# Tuning a minibinder against a putative metallo-hydrolase from Chlamydiota

The binder covers a surface made mostly of loops on a putative metallo-hydrolase from Chlamydiota. Prolines, leucines, isoleucines and a phenylalanine give this patch a nonpolar character, while aspartates, a glutamine and an arginine offer polar partners.

Target sequence: MIVKRFSTGPIDTNSYLLICPSSKSAVVIDMGQDSAKELSSYAKEHQLKLEKILLTHSHWDHIADISHLNIPVYIHQDDEANVINPGSDGLPLFIPIQGVKVDHHLKDGEMIEVGDLRIKVIHTPGHTPGGVCFYLEEQKILFSGDTLFQGAIGRMDLPTACPPLKMIESLKKLEALPQETIVYPGHGEKTTIKQEISNIHAMEKLLHKRTI

The starting minibinder, 93 residues long: MDFSKVSEELIEKFLEAAADEIDKLLEQGFKPSEPYPYSYIKVGGLIIYAVLLPPKAVPKQKKKVSGRKDVRIVKVTSSKGEEYYFMVALVEE

Computed backbone of the complex, before any changes:
Amino acid sequence: MIVKRFSTGPIDTNSYLLICPSSKSAVVIDMGQDSAKELSSYAKEHQLKLEKILLTHSHWDHIADISHLNIPVYIHQDDEANVINPGSDGLPLFIPIQGVKVDHHLKDGEMIEVGDLRIKVIHTPGHTPGGVCFYLEEQKILFSGDTLFQGAIGRMDLPTACPPLKMIESLKKLEALPQETIVYPGHGEKTTIKQEISNIHAMEKLLHKRTI
Amino acid sequence: MDFSKVSEELIEKFLEAAADEIDKLLEQGFKPSEPYPYSYIKVGGLIIYAVLLPPKAVPKQKKKVSGRKDVRIVKVTSSKGEEYYFMVALVEE
Repeated sequence: MIVKRFSTGPIDTNSYLLICPSSKSAVVIDMGQDSAKELSSYAKEHQLKLEKILLTHSHWDHIADISHLNIPVYIHQDDEANVINPGSDGLPLFIPIQGVKVDHHLKDGEMIEVGDLRIKVIHTPGHTPGGVCFYLEEQKILFSGDTLFQGAIGRMDLPTACPPLKMIESLKKLEALPQETIVYPGHGEKTTIKQEISNIHAMEKLLHKRTI
Repeated sequence: MDFSKVSEELIEKFLEAAADEIDKLLEQGFKPSEPYPYSYIKVGGLIIYAVLLPPKAVPKQKKKVSGRKDVRIVKVTSSKGEEYYFMVALVEE
């Protein structure tokens, strides 16, 4: 298994290429501004078949280049509207984004296969209602989108955010993963569940105070 | 939607406050790690958003928003004299 990160666009949005080397099959995780050219060039150079786009959530900076690849698009139903009609989520479009149809609704606990790779969908509402993480249990890796970062969690003050209790429940799902799990976030550098465990507990307490 | 519906003085004050907040975060050793470092205000049924741009991104982003009446790029100087660029956008509330 190979993970390739592309940090692109004006706010350094991470897009990932998750590759099965034996089959040359790959999936794209998020589509940051200016990522499509880099993803396509890398796929061509390494003779990869890009099978689908897996979206962690529908914020503009994670869907910016989505119309540039003509391959199936997967997102949680609760975030679908902003993929079909970008700018409909209450946040502005800072750049023009062409909407696309959604080919598949991701569901909590769903398994997605890419060659020999098995990807578990974890529904993590909080930062957005349809936010998800992609977990590879065999490899102990997690694509966390904007739910968990190195040293931070996703913002809860945007119009798209859920009530704080939803984020607390989502963070508990991530906290329960093996501590050695490597976390590939939507922004910034990779981390591990072990490294973030005290931060997760601190944020859960802070969010709990907001619900009271 | 365009900026003629919003006071230029209001935008300037808003962005100066946003720039001052960024100065405070950087002094604390905090690098903006949210999906984008932004501020917003609500005025007269509108929401004004601002997203921080690194200087190296400004020329390309100016091209991408060229001709837009609802998005602009604004240079702002903080109270401490630090210069920042924001993408500023308008949305109906």

At the start, the binder's strands lie against the target's Leu91–Phe94 loop. Its second helix and the preceding loop gather around target Pro10, and the same helix reaches target Gln33 and Asp34. All structures and binding effects here are computed, not measured.

## 1. Val51→Ser and Leu52→Ile

The mutant carrying Val51→Ser and Leu52→Ile is predicted to bind far more loosely than the starting design. Both positions are in the binder's second strand, where Val51 rests on target Phe94 and Leu52 grazes target Ile11. The mutant cannot be placed reliably on the target. A small polar serine plausibly makes a poor partner for the phenylalanine ring, but neither change is tested alone. Both are dropped.

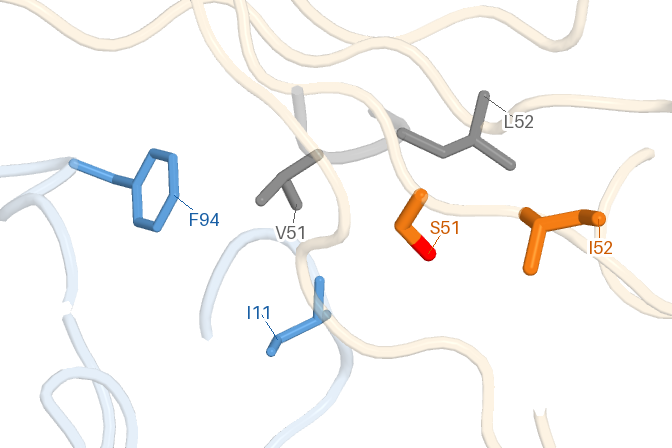
Val51→Ser and Leu52→Ile near target Ile11 and Phe94, with old side chains gray, new ones orange and target residues blue. In every panel, a dashed line is a polar contact in that particular model; a bond that most other predictions lack is treated as absent in the text.

## 2. Lys64→Leu

With Lys64→Leu included, the binder is expected to outbind the starting design. Lys64, in the second helix, lies against target Gln33 and forms a salt bridge with target Asp34. Leucine gives up that bridge and only brushes target Gln33, Ile95 and Pro96. A nonpolar side chain may suit the edge of this hydrophobic loop, though such light contacts hardly explain the gain. This mutant becomes the best design so far.

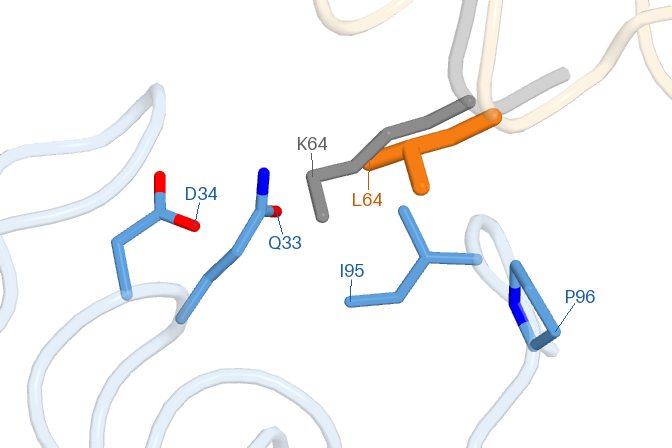
Lys64→Leu beside target Gln33, Asp34, Ile95 and Pro96.

## 3. Tyr49→Leu

As a result of Tyr49→Leu, predicted affinity falls sharply below that of the best design so far. Tyr49 extends from the second strand onto target Leu91 and Pro92, and with leucine no dependable complex emerges. Hydrophobicity alone seems insufficient here, and the ring's reach and flat face probably matter. Tyr49 stays.

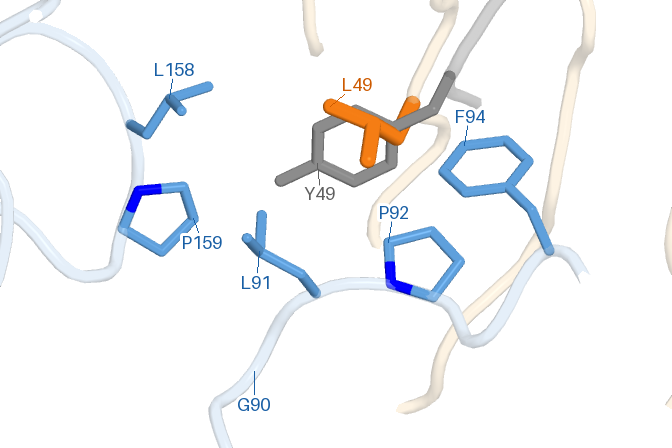
Tyr49→Leu among target residues including Leu91, Pro92, Phe94 and Leu158.

## 4. Gln61→Met

With Gln61→Met in place, the modelled binder falls far behind the best design so far. Gln61, in the second helix, contacts target Pro10 and hydrogen-bonds to target Gln33. The mutant's placement is uncertain. Methionine lacks glutamine's amide, so losing that bond may be costly in this version of the binder. The change is set aside.

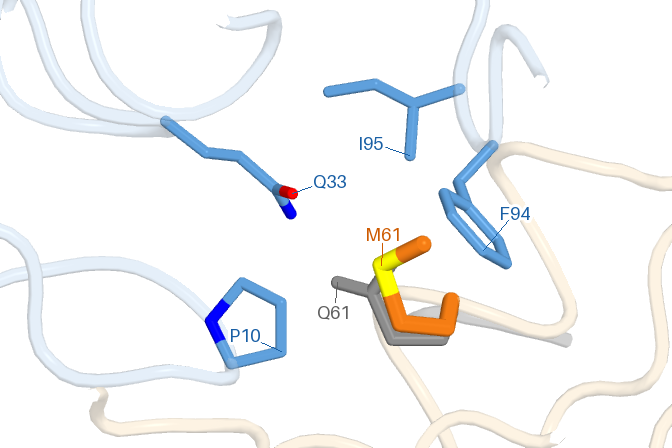
Gln61→Met laid onto the earlier design's pose, near target Pro10, Gln33, Phe94 and Ile95.

## 5. Val71→Tyr and Ala89→Leu

Installing Val71→Tyr and Ala89→Leu gives a binder predicted to be much inferior to the best design so far. Val71, in the third strand, skims target Leu93 and Phe94, while Ala89, in the fourth, sits against target Pro92 and Phe94. No trustworthy bound arrangement is found for the mutant. Both changes add bulk and could crowd the same target loop, but this pair cannot apportion the loss. Neither is kept.

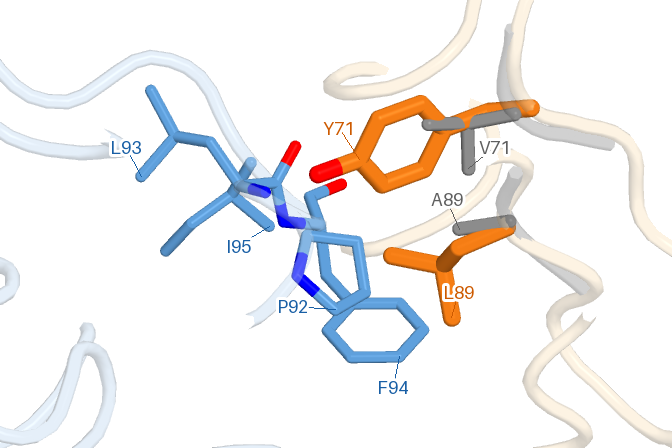
Val71→Tyr and Ala89→Leu overlaid on the earlier design's pose, with target Pro92, Leu93, Phe94 and Ile95.

## 6. Leu52→Glu

For Leu52→Glu, the prediction is looser binding than the best design so far. Leu52, in the second strand, makes only glancing contact with target Pro10 and Ile11, and glutamate still grazes Ile11. Elsewhere, binder Tyr40 loses its hydrogen bond to the backbone of target Asp157. The cost may therefore be indirect, with the new charge altering how the strands sit. Leu52 is retained.

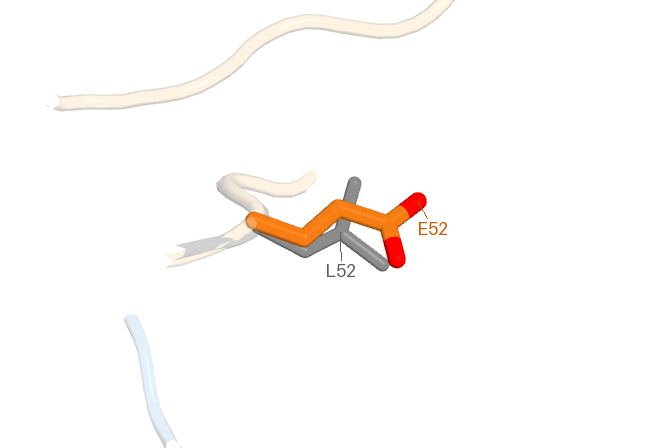
Leu52→Glu, with no target residue close enough to be drawn.

## 7. Gln61→Ile

When it carries Gln61→Ile, the binder is expected to underperform the best design so far by a wide margin. Isoleucine cannot reproduce glutamine's hydrogen bond to target Gln33, and its branching near the backbone may fit poorly in the helix beside target Pro10. These remain inferences, since the mutant has no well-defined position on the target. The change is discarded.

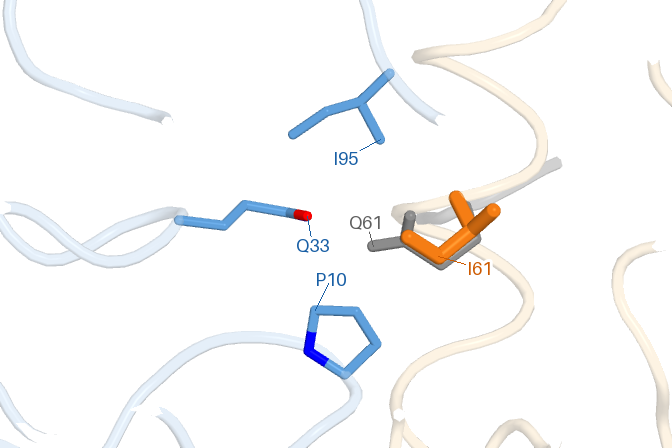
Gln61→Ile superimposed on the earlier design's pose, near target Pro10, Gln33 and Ile95.

## 8. Ala89→Val

Ala89→Val causes a large loss of computed affinity relative to the best design so far. Alanine's methyl group fits against target Pro92 and Phe94, whereas the valine mutant yields no convincing complex. Together with the leucine in mutant 5, this suggests a space too tight for larger side chains, even nonpolar ones. Ala89 stays.

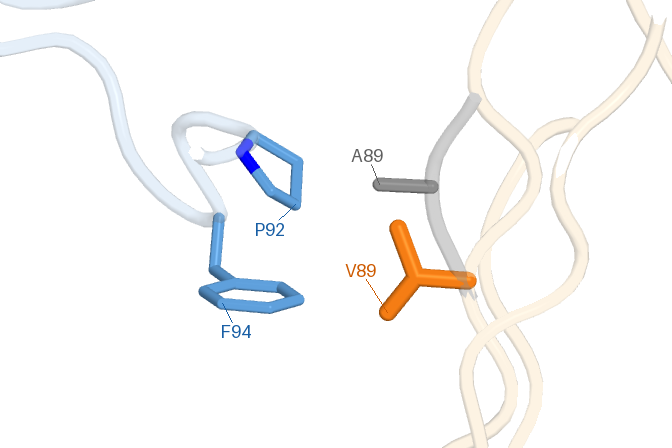
Ala89→Val facing target Pro92 and Phe94.

## 9. Met87→Glu

With Met87→Glu in place, predicted binding is far weaker than for the best design so far. Met87 reaches from the fourth strand to target Phe94, and the mutant's contacts cannot be assigned with confidence. Burying a carboxylate against that ring would probably strip away its water without supplying a compensating charge. Methionine is kept.

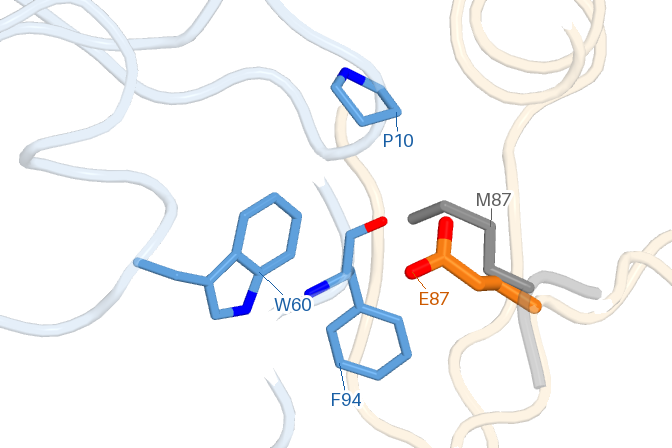
Met87→Glu laid onto the earlier design's pose, with target Pro10, Trp60 and Phe94.

## 10. Glu34→Pro

With Glu34→Pro installed, the binder is predicted to be superior to the best design so far. Glu34, in a binder loop, has no lasting contact with the target, but proline settles against target Asp12 and His187. Other contacts appear too: binder Tyr36 meets target Asp12, binder Lys56 forms a salt bridge with that aspartate, and binder Met87 reaches target Pro10.

Proline may stiffen the loop, and removing a negative charge near target Asp12 may relieve repulsion. The change is carried forward alongside Lys64→Leu.

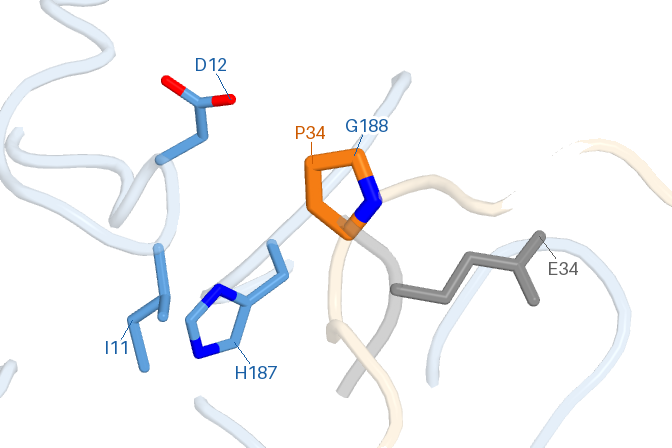
Glu34→Pro beside target Ile11, Asp12, His187 and Gly188.

## 11. Met87→Phe

The Met87→Phe mutant is computed to bind much more loosely than the best design so far. Met87 now nestles among target Pro10, Trp60 and Phe94, and with phenylalanine the binder finds no reliable fit. As both a charged and an aromatic replacement fare badly, the site seems to need a side chain that is flexible as well as nonpolar. Met87 remains.

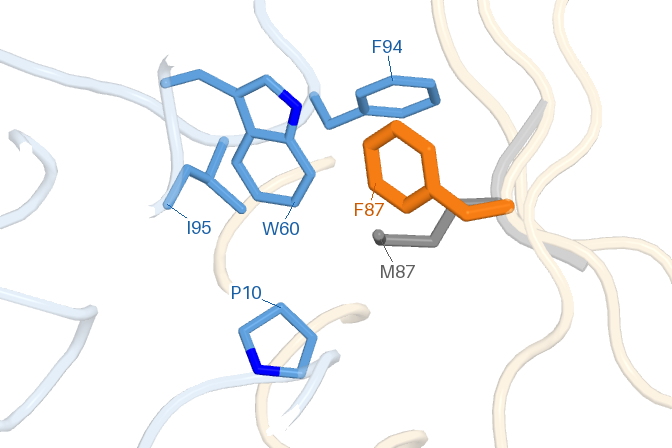
Met87→Phe overlaid on the earlier design's pose, among target Pro10, Trp60, Phe94 and Ile95.

## 12. Leu53→Asp and Lys60→Glu

With Leu53→Asp and Lys60→Glu included, the binder is expected to trail far behind the best design so far. Leu53, in a loop, leans on target Pro10, and Lys60, in the second helix, forms a salt bridge with target Asp34. The mutant's binding mode is unresolved. Either change could be responsible, since one brings charge to a nonpolar contact and the other turns attraction into likely repulsion. Both are dropped.

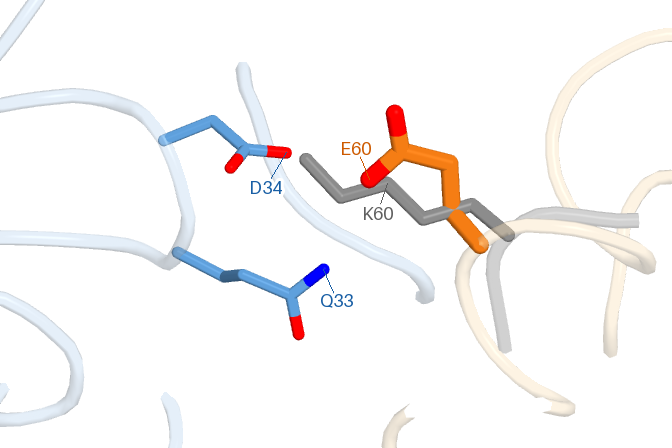
Lys60→Glu superimposed on the earlier design's pose, near target Gln33 and Asp34.

## 13. Leu53→Ala

As a result of Leu53→Ala, much predicted affinity is lost against the best design so far. Alanine no longer keeps leucine's contact with target Pro10, and binder Met87 parts from target Trp60. New contacts do form: binder Val51 meets target Ile11, binder Gln61 hydrogen-bonds to the backbone of target Pro10, and binder Leu64 presses on target Gln33. They apparently cannot make up for leucine's coverage of the proline ring. Leu53 stays.

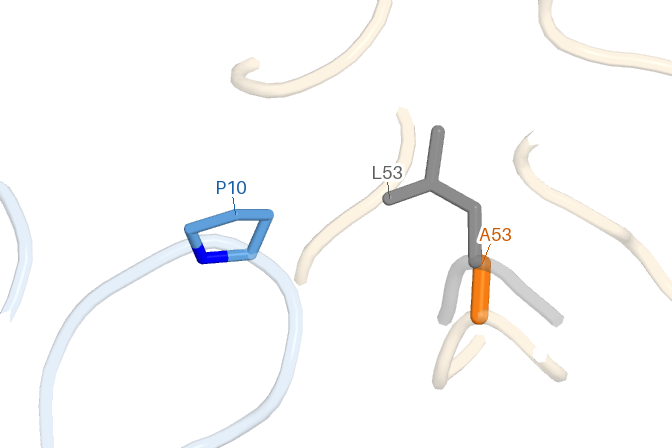
Leu53→Ala next to target Pro10.

## 14. Leu53→His

With Leu53→His in place, the modelled binder greatly underperforms the best design so far. Histidine offers bulk where leucine meets target Pro10, but it is flat and more polar, and no credible complex results. The aspartate, alanine and histidine mutants together suggest that both size and aliphatic character count here. Leucine is again retained.

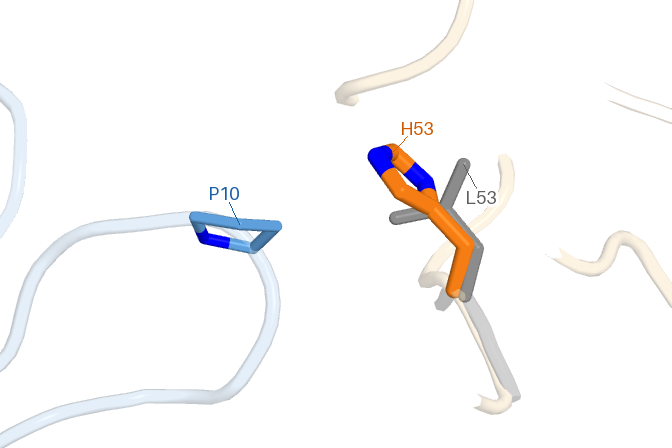
Leu53→His next to target Pro10.

## 15. Ala57→Thr and Leu64→Phe

Installing Ala57→Thr and Leu64→Phe gives a binder predicted to be about equivalent to the best design so far. Both lie in the second helix. Thr57 preserves alanine's contact with target Pro10, while Phe64 lies against target Gln33 and Pro96, where leucine only skims Gln33.

Binder Arg68 gains a hydrogen bond to the backbone of target Phe94, but binder Tyr40 loses its bond to the backbone of target Asp157. Binder Pro34 and Met87 also separate from target Asp12 and Trp60, respectively. The gains and losses may cancel, and neither change is carried forward.

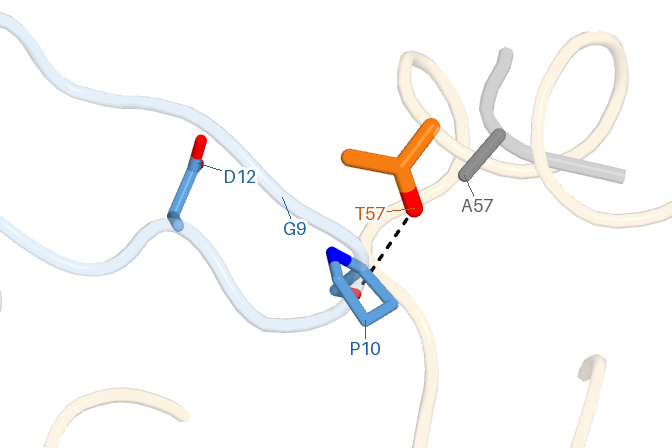
Ala57→Thr near target Gly9, Pro10 and Asp12.

## 16. Gln61→Met and Leu90→Val

For Gln61→Met with Leu90→Val, the prediction is tighter binding than the best design so far. Met61 keeps glutamine's contact with target Pro10 and adds target Ile95. In the fourth strand, Leu90 grazes target Pro92, whereas Val90 makes no persistent contact.

Gln61→Met fares very poorly in mutant 4, but that binder lacks both Pro34 and Val90, and the glutamine it replaces hydrogen-bonds to target Gln33. By now that bond is already absent, so methionine may cost less. Val90 could also adjust how the strand sits, and neither change can take sole credit. Both are kept.

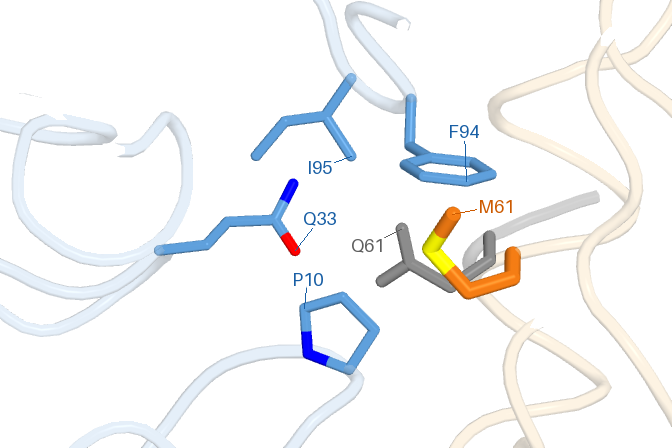
Gln61→Met among target Pro10, Gln33, Phe94 and Ile95.

## The resulting design and what the target favors

Mutant 16 is the best design overall. It combines Glu34→Pro, Gln61→Met, Lys64→Leu and Leu90→Val, and is predicted to bind far better than the start.

Final sequence: MDFSKVSEELIEKFLEAAADEIDKLLEQGFKPSPPYPYSYIKVGGLIIYAVLLPPKAVPKMKKLVSGRKDVRIVKVTSSKGEEYYFMVAVVEE

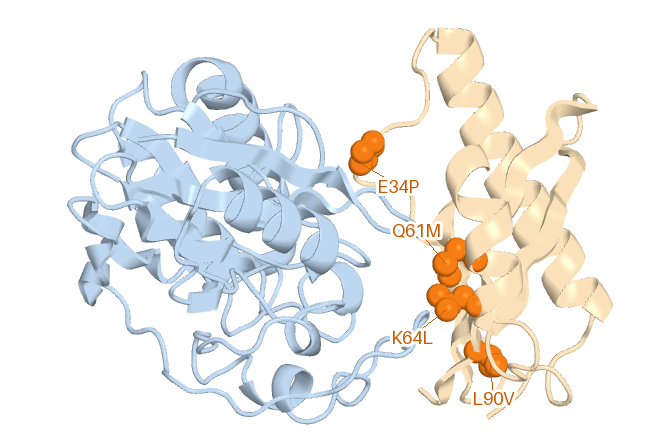
The whole final complex, with the target pale blue, the binder pale orange and side chains that differ from the start as orange spheres.

The predictions favor closely fitted nonpolar side chains around target Pro10 and the Leu91–Ile95 loop. On the binder, this means an aromatic tyrosine at 49, leucine at 53, flexible methionine at 87, small alanine at 89 and probably valine at 51. Leucine is preferred to lysine at 64, while methionine at 61 is favored only in the design that also carries Pro34 and Val90.

Around this core, the predictions favor proline over glutamate at binder position 34, near target Asp12. In the final model, binder Tyr36 and Lys56 also engage that aspartate, and binder Lys60 pairs with target Asp34. Binder Tyr38 hydrogen-bonds to target Trp60 and Arg155, and binder Arg68 to the backbone of target Leu93, although none of these polar contacts is tested alone.

The changes to avoid, by these predictions, are acidic side chains at or beside the nonpolar core, extra bulk at binder position 89, a rigid ring at 87, isoleucine at 61, and smaller side chains at 49 or 53.